# A Helical Minibinder on an Arginine-Rich Sensor Protein

One phenylalanine stands out at this site: it is the only aromatic residue in a surface made mostly of leucines, isoleucines and arginines. A binder here has to offer greasy side chains to the first group and manage the positive charge of the second. The target is a periplasmic heavy metal sensor from Acidobacteriota, and the binder is a 92-residue, three-helix minibinder. All structures and outcomes below were computed, not measured, so any effect on binding is a model's prediction.

Target: MKLNNILTMFLTIFVTNLILAQEKSPLDQNREQPKPVQQIFRLNALKELELTPDQIEKIRNINRINRPLIRTAQQRLQRANRALDEAIYSDSLDENLIEQRIKEVQAAQAELLRLRIKTEVELRKVLTPEQLQKFRQLRQDRLRNKVLLPPARPSLNP

Starting design: SEEEERERRLIEEAAEIAAEAAEQADDEALASGDYDGGDDDDDAAEWREYEASQDARDEVAADGGEESKELAYYLELKVIYLFLELILGRPR

Modelled complex:
Amino acid sequence: MKLNNILTMFLTIFVTNLILAQEKSPLDQNREQPKPVQQIFRLNALKELELTPDQIEKIRNINRINRPLIRTAQQRLQRANRALDEAIYSDSLDENLIEQRIKEVQAAQAELLRLRIKTEVELRKVLTPEQLQKFRQLRQDRLRNKVLLPPARPSLNP
Amino acid sequence: SEEEERERRLIEEAAEIAAEAAEQADDEALASGDYDGGDDDDDAAEWREYEASQDARDEVAADGGEESKELAYYLELKVIYLFLELILGRPR
């Protein structure tokens, strides 16, 4: 039984909440939306898409297969960008090295794009046009609410 | 009904777990120097939140209890939403 992992997670969450409450400034608390309220909004928004269990399973499989590939490609791009930065700001400029680093960044960007597009096409096949339109509307509403509305606040003191 | 209230509590608990995982991931990025000190890099922050939410879901699911399976389900829905947002909602 891995009950200790769940208890440890709850204790970590509880301690973190106490620390944040002790360090919060009055103005920051009034202007910043609490993270749990944003997550509740996202979960409720996802329910509005009305994904079937079959769609959820298909998306889960797309995620399981493509997540590690995308993560690896992102890490490759991140390393290529750091290597390029190191070459540009080296004390002795080596223009051939900089050109090599540029090509490495370009290759990493191309692979990440290919994987994202492949994944996007797979997801496009799972969702209906109506669900896609609803998702775009829900995402736009979330971005608008992040900028324009004060947070909706559940009680933080149980 | 009691079933609706139970679902609401599970959604709230899953949301709390996801928010703490996301905040922990942001704190770790700041401590490592990967954070630029603002919210200008939305891509990186969203990918950190996605990965943290996936890890939190996997950790809760590993417990194997019935309530943990339900919690993992709601965390998975969040992971799915973030996955859709990262793949479908981003300009190329």

The phenylalanine is F135. In the starting design, binder residues Y81, L84 and L88 on helix 3 packed against it, while F83 and I87 covered the target's neighboring T119 and L123. Acidic binder residues faced the arginines: E51 and D55 paired with R67, E76 with R60, and E85 with R139 and R142. W47, on helix 2, lay against I70 and Q74. Each variant below was built on the incumbent, the best design so far.

## 1. Y50W/V60T/L88H

This variant changed two helix 2 positions and one on helix 3. It was expected to be a far weaker binder, and the incumbent stayed. Y50 had hydrogen-bonded to N63 and packed on N63 and R67, L88 had packed on E120, L123 and F135, and V60 had no lasting contact. The model found no trustworthy placement for the variant, so its new contacts cannot be read. Putting a polar histidine in L88's greasy surroundings may have contributed, but the three substitutions were not separated.

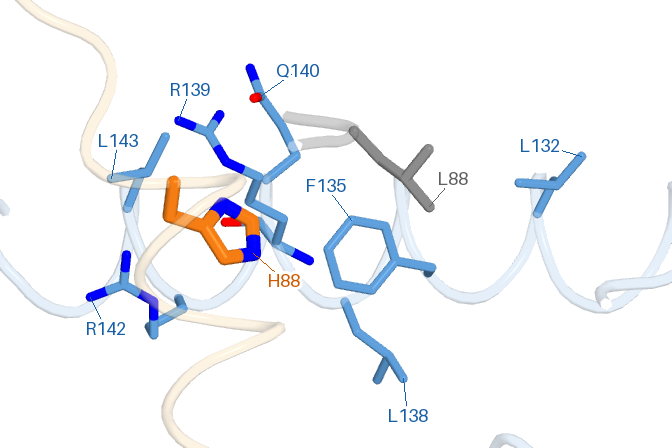
L88H laid onto the earlier design's pose, near target residues F135, R139 and R142, with the old side chain gray, the new one orange and the target blue. Only one of the repeated predictions is pictured each time, with dashes for its possible hydrogen bonds; some don't hold up in repeat predictions, and the text doesn't count them.

## 2. E12D

This helix 1 substitution shortened an acidic side chain. The modelled interface held about level, and the incumbent was kept. Both E12 and D12 only grazed the target's I40. Elsewhere, D43 gained a salt bridge with R116 and L88 lost its packing on E120. The small effect probably reflects a conserved charge at a spot with little contact to lose.

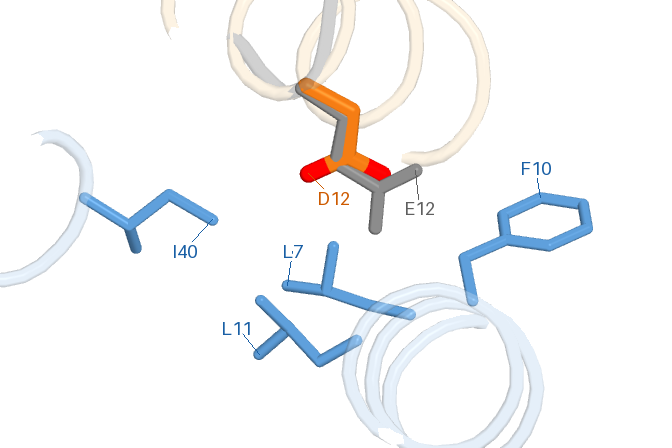
E12D near target residue I40, with the old binder laid onto the new pose.

## 3. E20S/W47N/L88K

Here one substitution fell on each helix. The variant underperformed the incumbent by a wide margin in silico and was set aside. N47 replaced the tryptophan's packing on I70 and Q74 with a hydrogen bond to R67 and packing on R71. K88 gave up L88's contacts with E120, L123 and F135 and only skimmed R142. Position 20 had no steady contact before or after. The whole pose shifted, and helix 1 lost contacts with K35 and P36. Losing two large hydrophobic side chains is a likely cause, though their shares are unknown.

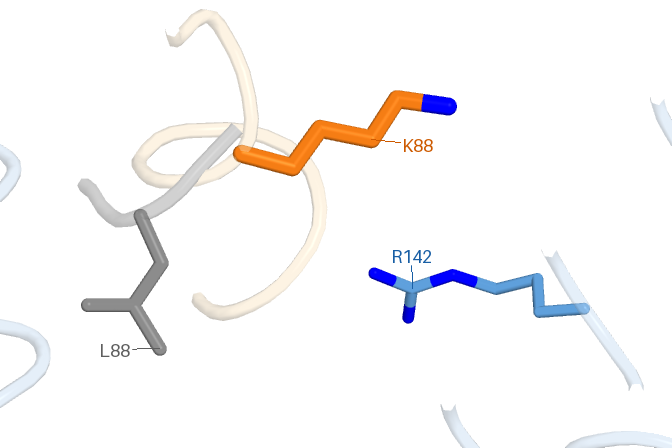
L88K near target residue R142, with the old binder laid onto the new pose.

## 4. E13K/E59D/A62G

These substitutions touched helix 1 once and helix 2 twice. The modelled interaction was essentially unchanged, and the incumbent remained. None of the three positions had a steady target contact before or after, which probably explains why even a reversed charge at position 13 mattered so little.

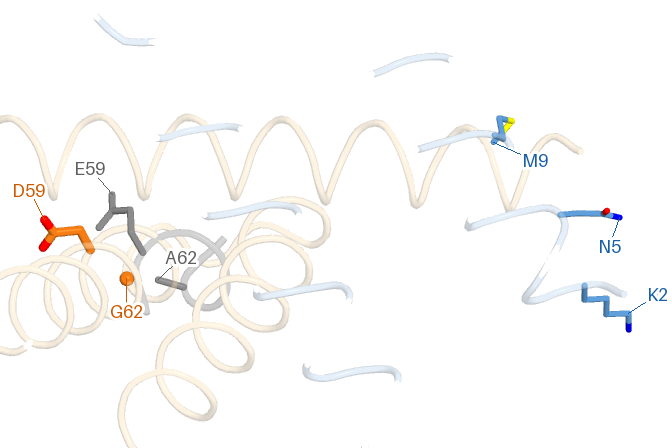
E59D and A62G, with target residues K2, N5 and M9 drawn.

## 5. D43E

This single substitution lengthened an acidic side chain on helix 2. The modelled interaction got stronger, and D43E became the new incumbent. D43 had no steady target contact, whereas E43 formed a salt bridge with R116. Elsewhere, D42 paired with K146, and the backbones of E85 and L88 hydrogen-bonded to R139, while F83 lost its packing on I59. The extra length probably helped the side chain reach R116.

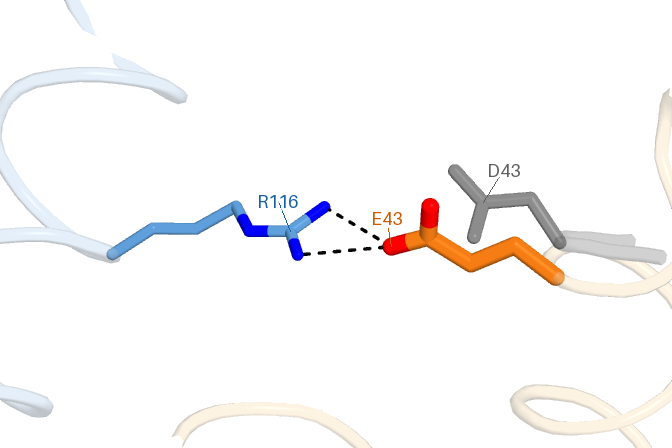
D43E beside target residue R116.

## 6. A44R/K69D/E76M

This variant changed one helix 2 position and two on helix 3. It was expected to hurt badly, and the D43E design stayed the incumbent. E76 had packed on R60 and formed a salt bridge with it; M76 still packed on R60, and on I56, but could not pair with the charge. R44 gained packing on Q78, and position 69 stayed clear of the target. The pose also shifted, bringing the binder's R57 close to R60. The lost charge pair is a plausible contributor, not a proven one.

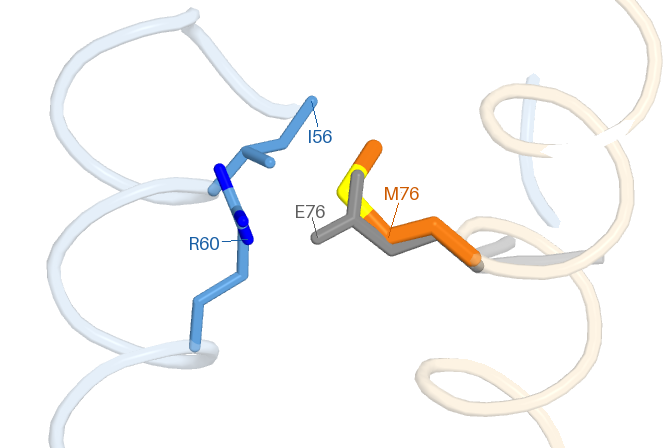
E76M near target residues I56 and R60, with the old binder laid onto the new pose.

## 7. Q24E/E46Q/K78Y

One substitution fell on each helix. The variant outperformed the incumbent in silico and replaced it. K78 had hydrogen-bonded to Q39 and packed on Q39 and L43, with its positive charge close to R42. Y78 packed on all three residues and hydrogen-bonded to R42. Q46 exchanged E46's salt bridge with R142 for slight contact with R42 and R142, and position 24 had no steady contact either way. Removing a like charge beside R42 may have helped, but the three substitutions were tested only together, and the pose moved.

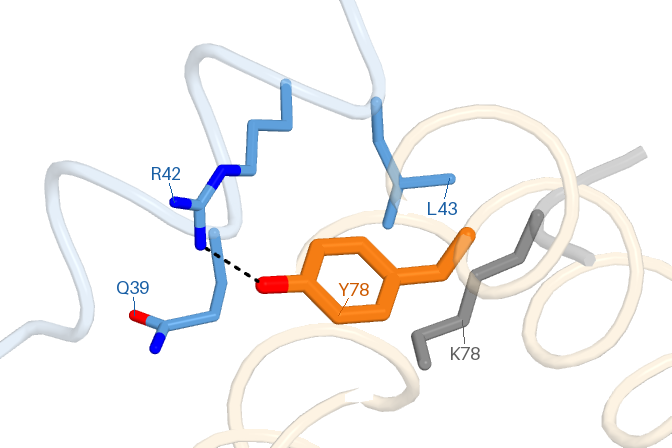
K78Y against target residues Q39, R42 and L43.

## 8. L82F

This substitution put a larger, aromatic side chain on helix 3. The modelled interface deteriorated, and the incumbent held its place. L82 and F82 both packed on R42, so the direct contact does not explain the result. Elsewhere, Y81 gained packing on L49 and L84 on I59, while Y50 lost its packing on N63. The added bulk may have fitted poorly.

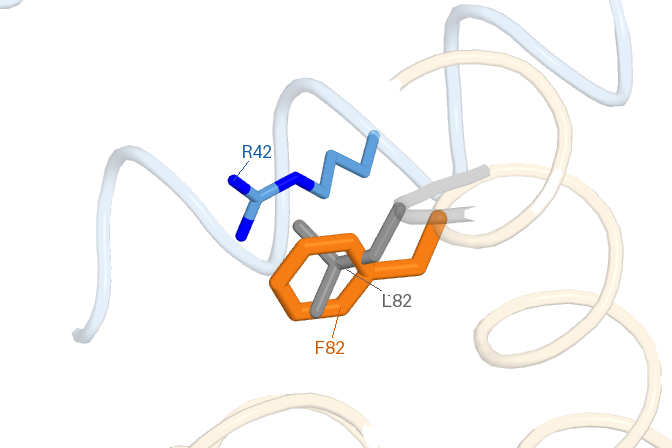
L82F beside target residue R42.

## 9. E51D

This helix 2 substitution kept the acid but shortened it. The variant came out about even with the incumbent in silico and was not adopted. D51 kept the salt bridges with R67 and R71 but lost E51's packing on R71. W47 gained packing on R67 as Q54 lost its own. The preserved negative charge probably accounts for the small effect.

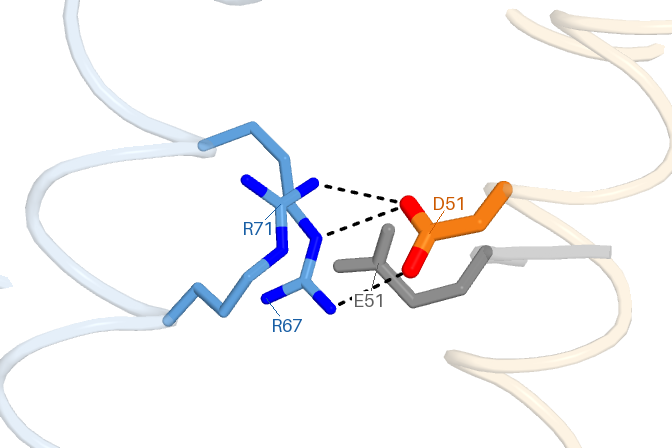
E51D between target residues R67 and R71.

## 10. E13F/E51R/E85K

This variant changed one position on each helix, turning two acids into bases. It was expected to be a weaker binder, and the incumbent stayed. E51 had paired with R67 and R71; R51 still packed on R71 but placed like charges together. E85 had paired with R42 and R142 and packed on F135, whereas K85 sat close to R42 with the same charge. F13 made no steady contact. Repulsion among positive charges is a likely factor, though the pose shifted and the substitutions were not tested singly.

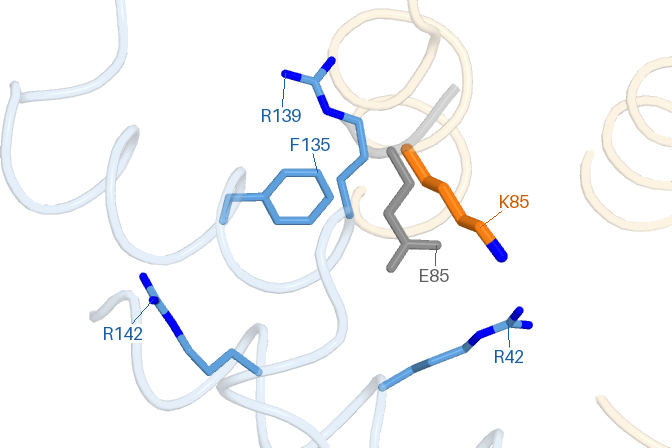
E85K near target residues R42, F135, R139 and R142.

## 11. E43Q

This substitution removed the charge at position 43 while keeping a side chain of similar length. The modelled interaction was nearly unchanged, and the incumbent, with E43, was retained. The salt bridge with R116 gave way to a glancing contact. Set beside D43E, this suggests that side-chain length mattered more here than charge.

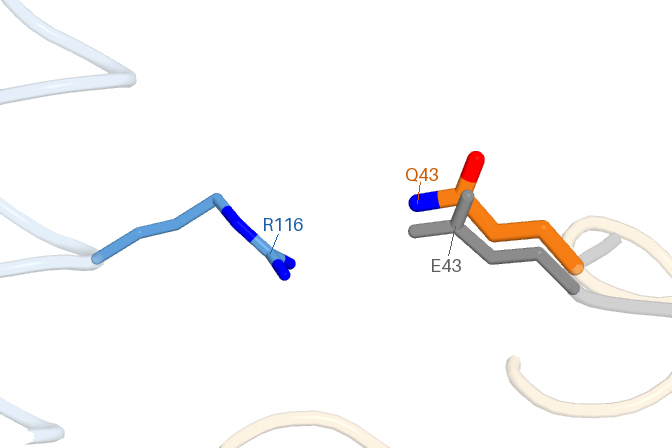
E43Q beside target residue R116.

## 12. D26E/Y50L/E51D

This variant combined one helix 1 substitution with two on helix 2. It was expected to be a stronger binder, and it became the incumbent. L50 kept Y50's packing on R67 but lost the packing on N63 and the hydrogen bond to it. D51 held its salt bridges with R67 and R71, and position 26 only grazed R153 before and after. The pose shifted: W47 packed on R71, and I80 gained L46 and I56. E51D alone had made little difference, so the gain probably needed D26E, Y50L or the combination. I80's added hydrophobic packing may be part of it.

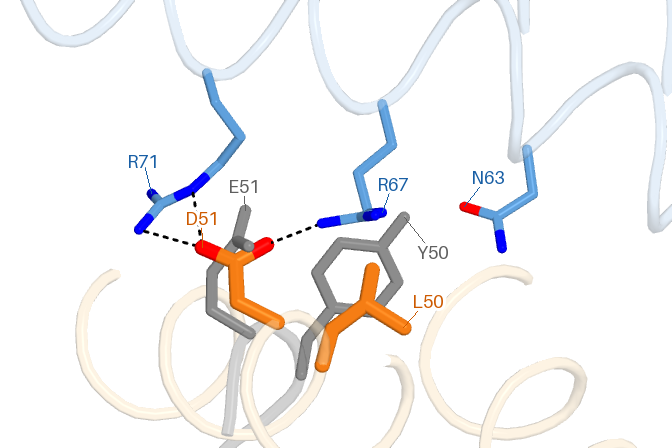
Y50L and E51D near target residues N63, R67 and R71.

## 13. I11T/E12D/L82A

Two substitutions fell on helix 1 and one on helix 3. The variant underperformed in silico, leaving the incumbent in place. T11 still packed on L43 and gained a hydrogen bond to K47, and D12 grazed I40 as E12 had. A82 lost the leucine's packing on R42, and I80 lost L46. Reduced hydrophobic bulk is the likeliest reason, but it could lie at position 11, position 82 or both.

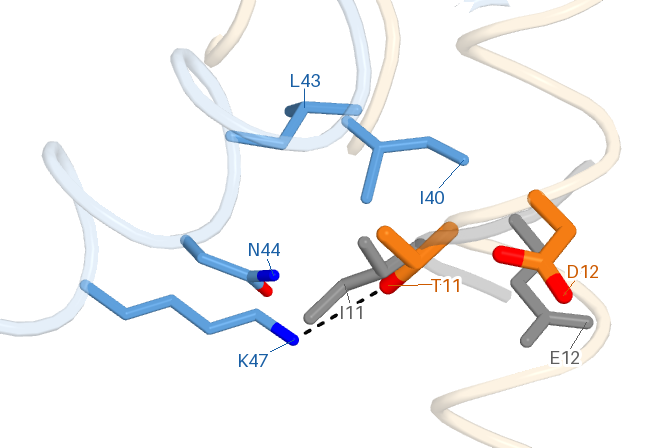
I11T and E12D near target residues I40, L43, N44 and K47.

## 14. A14P

This substitution placed a proline within helix 1. It was expected to hurt, and the incumbent was kept. Position 14 brushed L43 in both designs, so the direct contact explains nothing. Elsewhere, E7 lost its packing on K47 and its salt bridge with it, and I80 lost L46, although I11 gained I40 and E12 paired with K35. Proline generally disrupts helices, which may have disturbed helix 1.

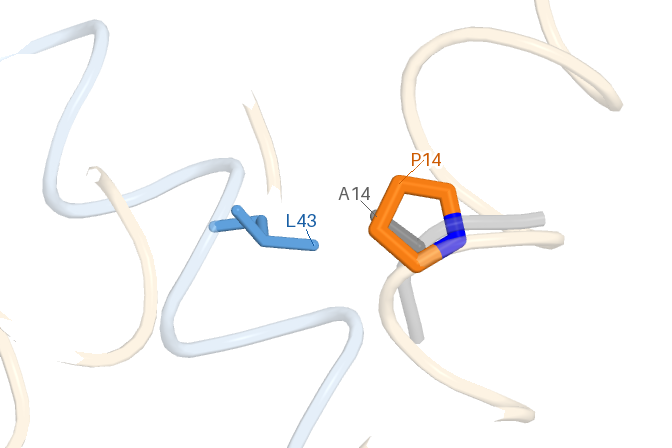
A14P beside target residue L43.

## 15. Y81D

This substitution replaced an aromatic side chain on helix 3 with a small acid. The modelled interface was about as good as before, so the incumbent did not change. Y81 had packed on R42, L46 and F135. D81 lost F135 but kept the other two, and it formed salt bridges with R42 and R142. The new charge pairs probably offset the lost aromatic packing.

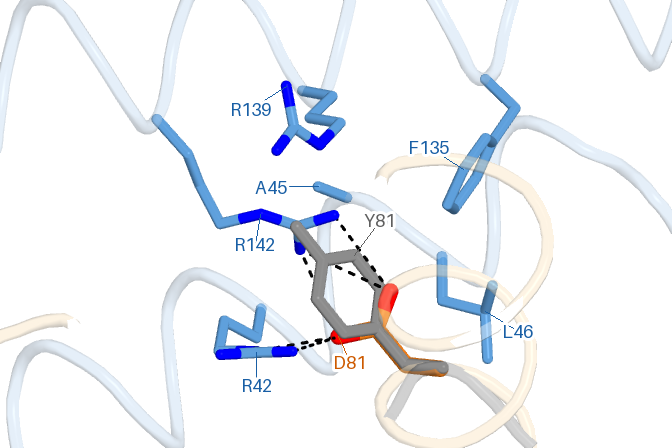
Y81D near target residues R42, L46, F135 and R142.

## 16. E7R/E26Y/L50Y

This variant changed two helix 1 positions and restored tyrosine at position 50. The modelled interaction got weaker, and the incumbent stood. R7 lost E7's salt bridge with K47 and put like charges close together. Y26 packed on R153 and L156, and Y50 regained its hydrogen bond to N63 while keeping R67. Those gains did not rescue the variant. The charge reversal at position 7 is a plausible cause, but L50Y may have contributed too.

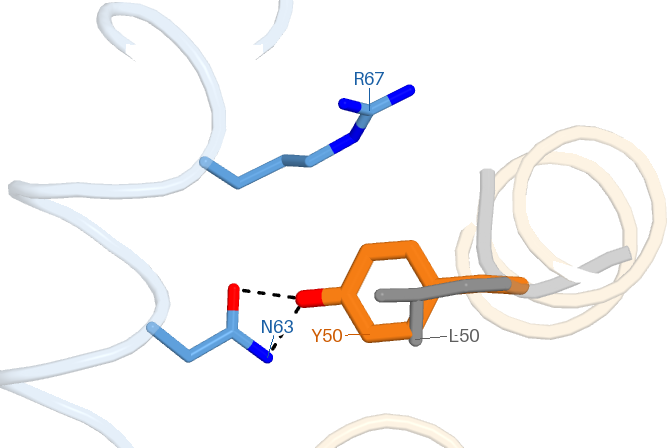
L50Y near target residues N63 and R67.

## The Final Design

The overall best was the variant from trial 12, predicted to be a far stronger binder than the starting design. It carried Q24E, D26E, D43E, E46Q, Y50L, E51D and K78Y.

Final design: SEEEERERRLIEEAAEIAAEAAEEAEDEALASGDYDGGDDDDEAAQWRELDASQDARDEVAADGGEESKELAYYLELYVIYLFLELILGRPR

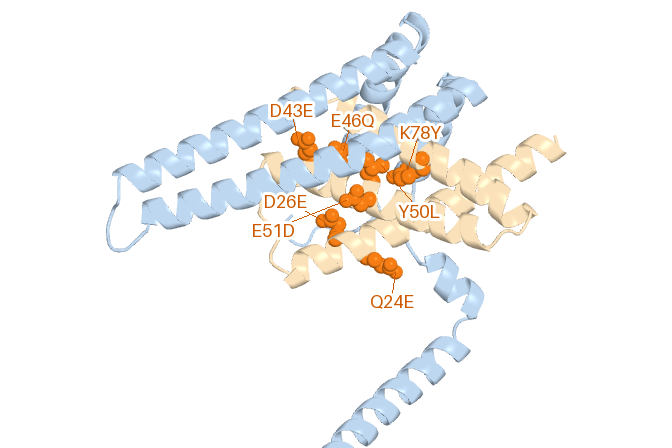
The whole final complex, with the target pale blue, the binder pale orange and the side chains that differ from the start shown as orange spheres.

## What This Target Wants from a Binder

The predictions favored a greasy face on helix 3. L77, I80, F83, L84, I87 and L88 covered target residues such as L46, I59, L123 and F135. Polar or charged replacements at position 88 appeared only in variants that fared far worse, though never alone. Position 82 favored leucine: phenylalanine alone was worse, and alanine was worse in combination. On helix 2, W47 served as a broad hydrophobic contact, and its one replacement also came in a poor combination.

Around that face, acids suited the target's basic residues: E7 for K47, D51 for R67 and R71, E76 for R60, and E85 for R142. Either acid served at position 51. Swaps to a positive side chain at 7, 51 and 85 all came in weaker combinations, so basic residues near these sites are best avoided. Not every charge pair was essential, since position 43 did as well with glutamine as with glutamate.

Tyrosine at 78 and leucine at 50 belonged to improved combinations, but neither was proven alone. Position 81 accepted tyrosine or aspartate. Proline at 14 was predicted to hurt by itself, so helix 1 is best left without it there. Positions 13, 59 and 62, which lacked steady target contact, offered little to gain.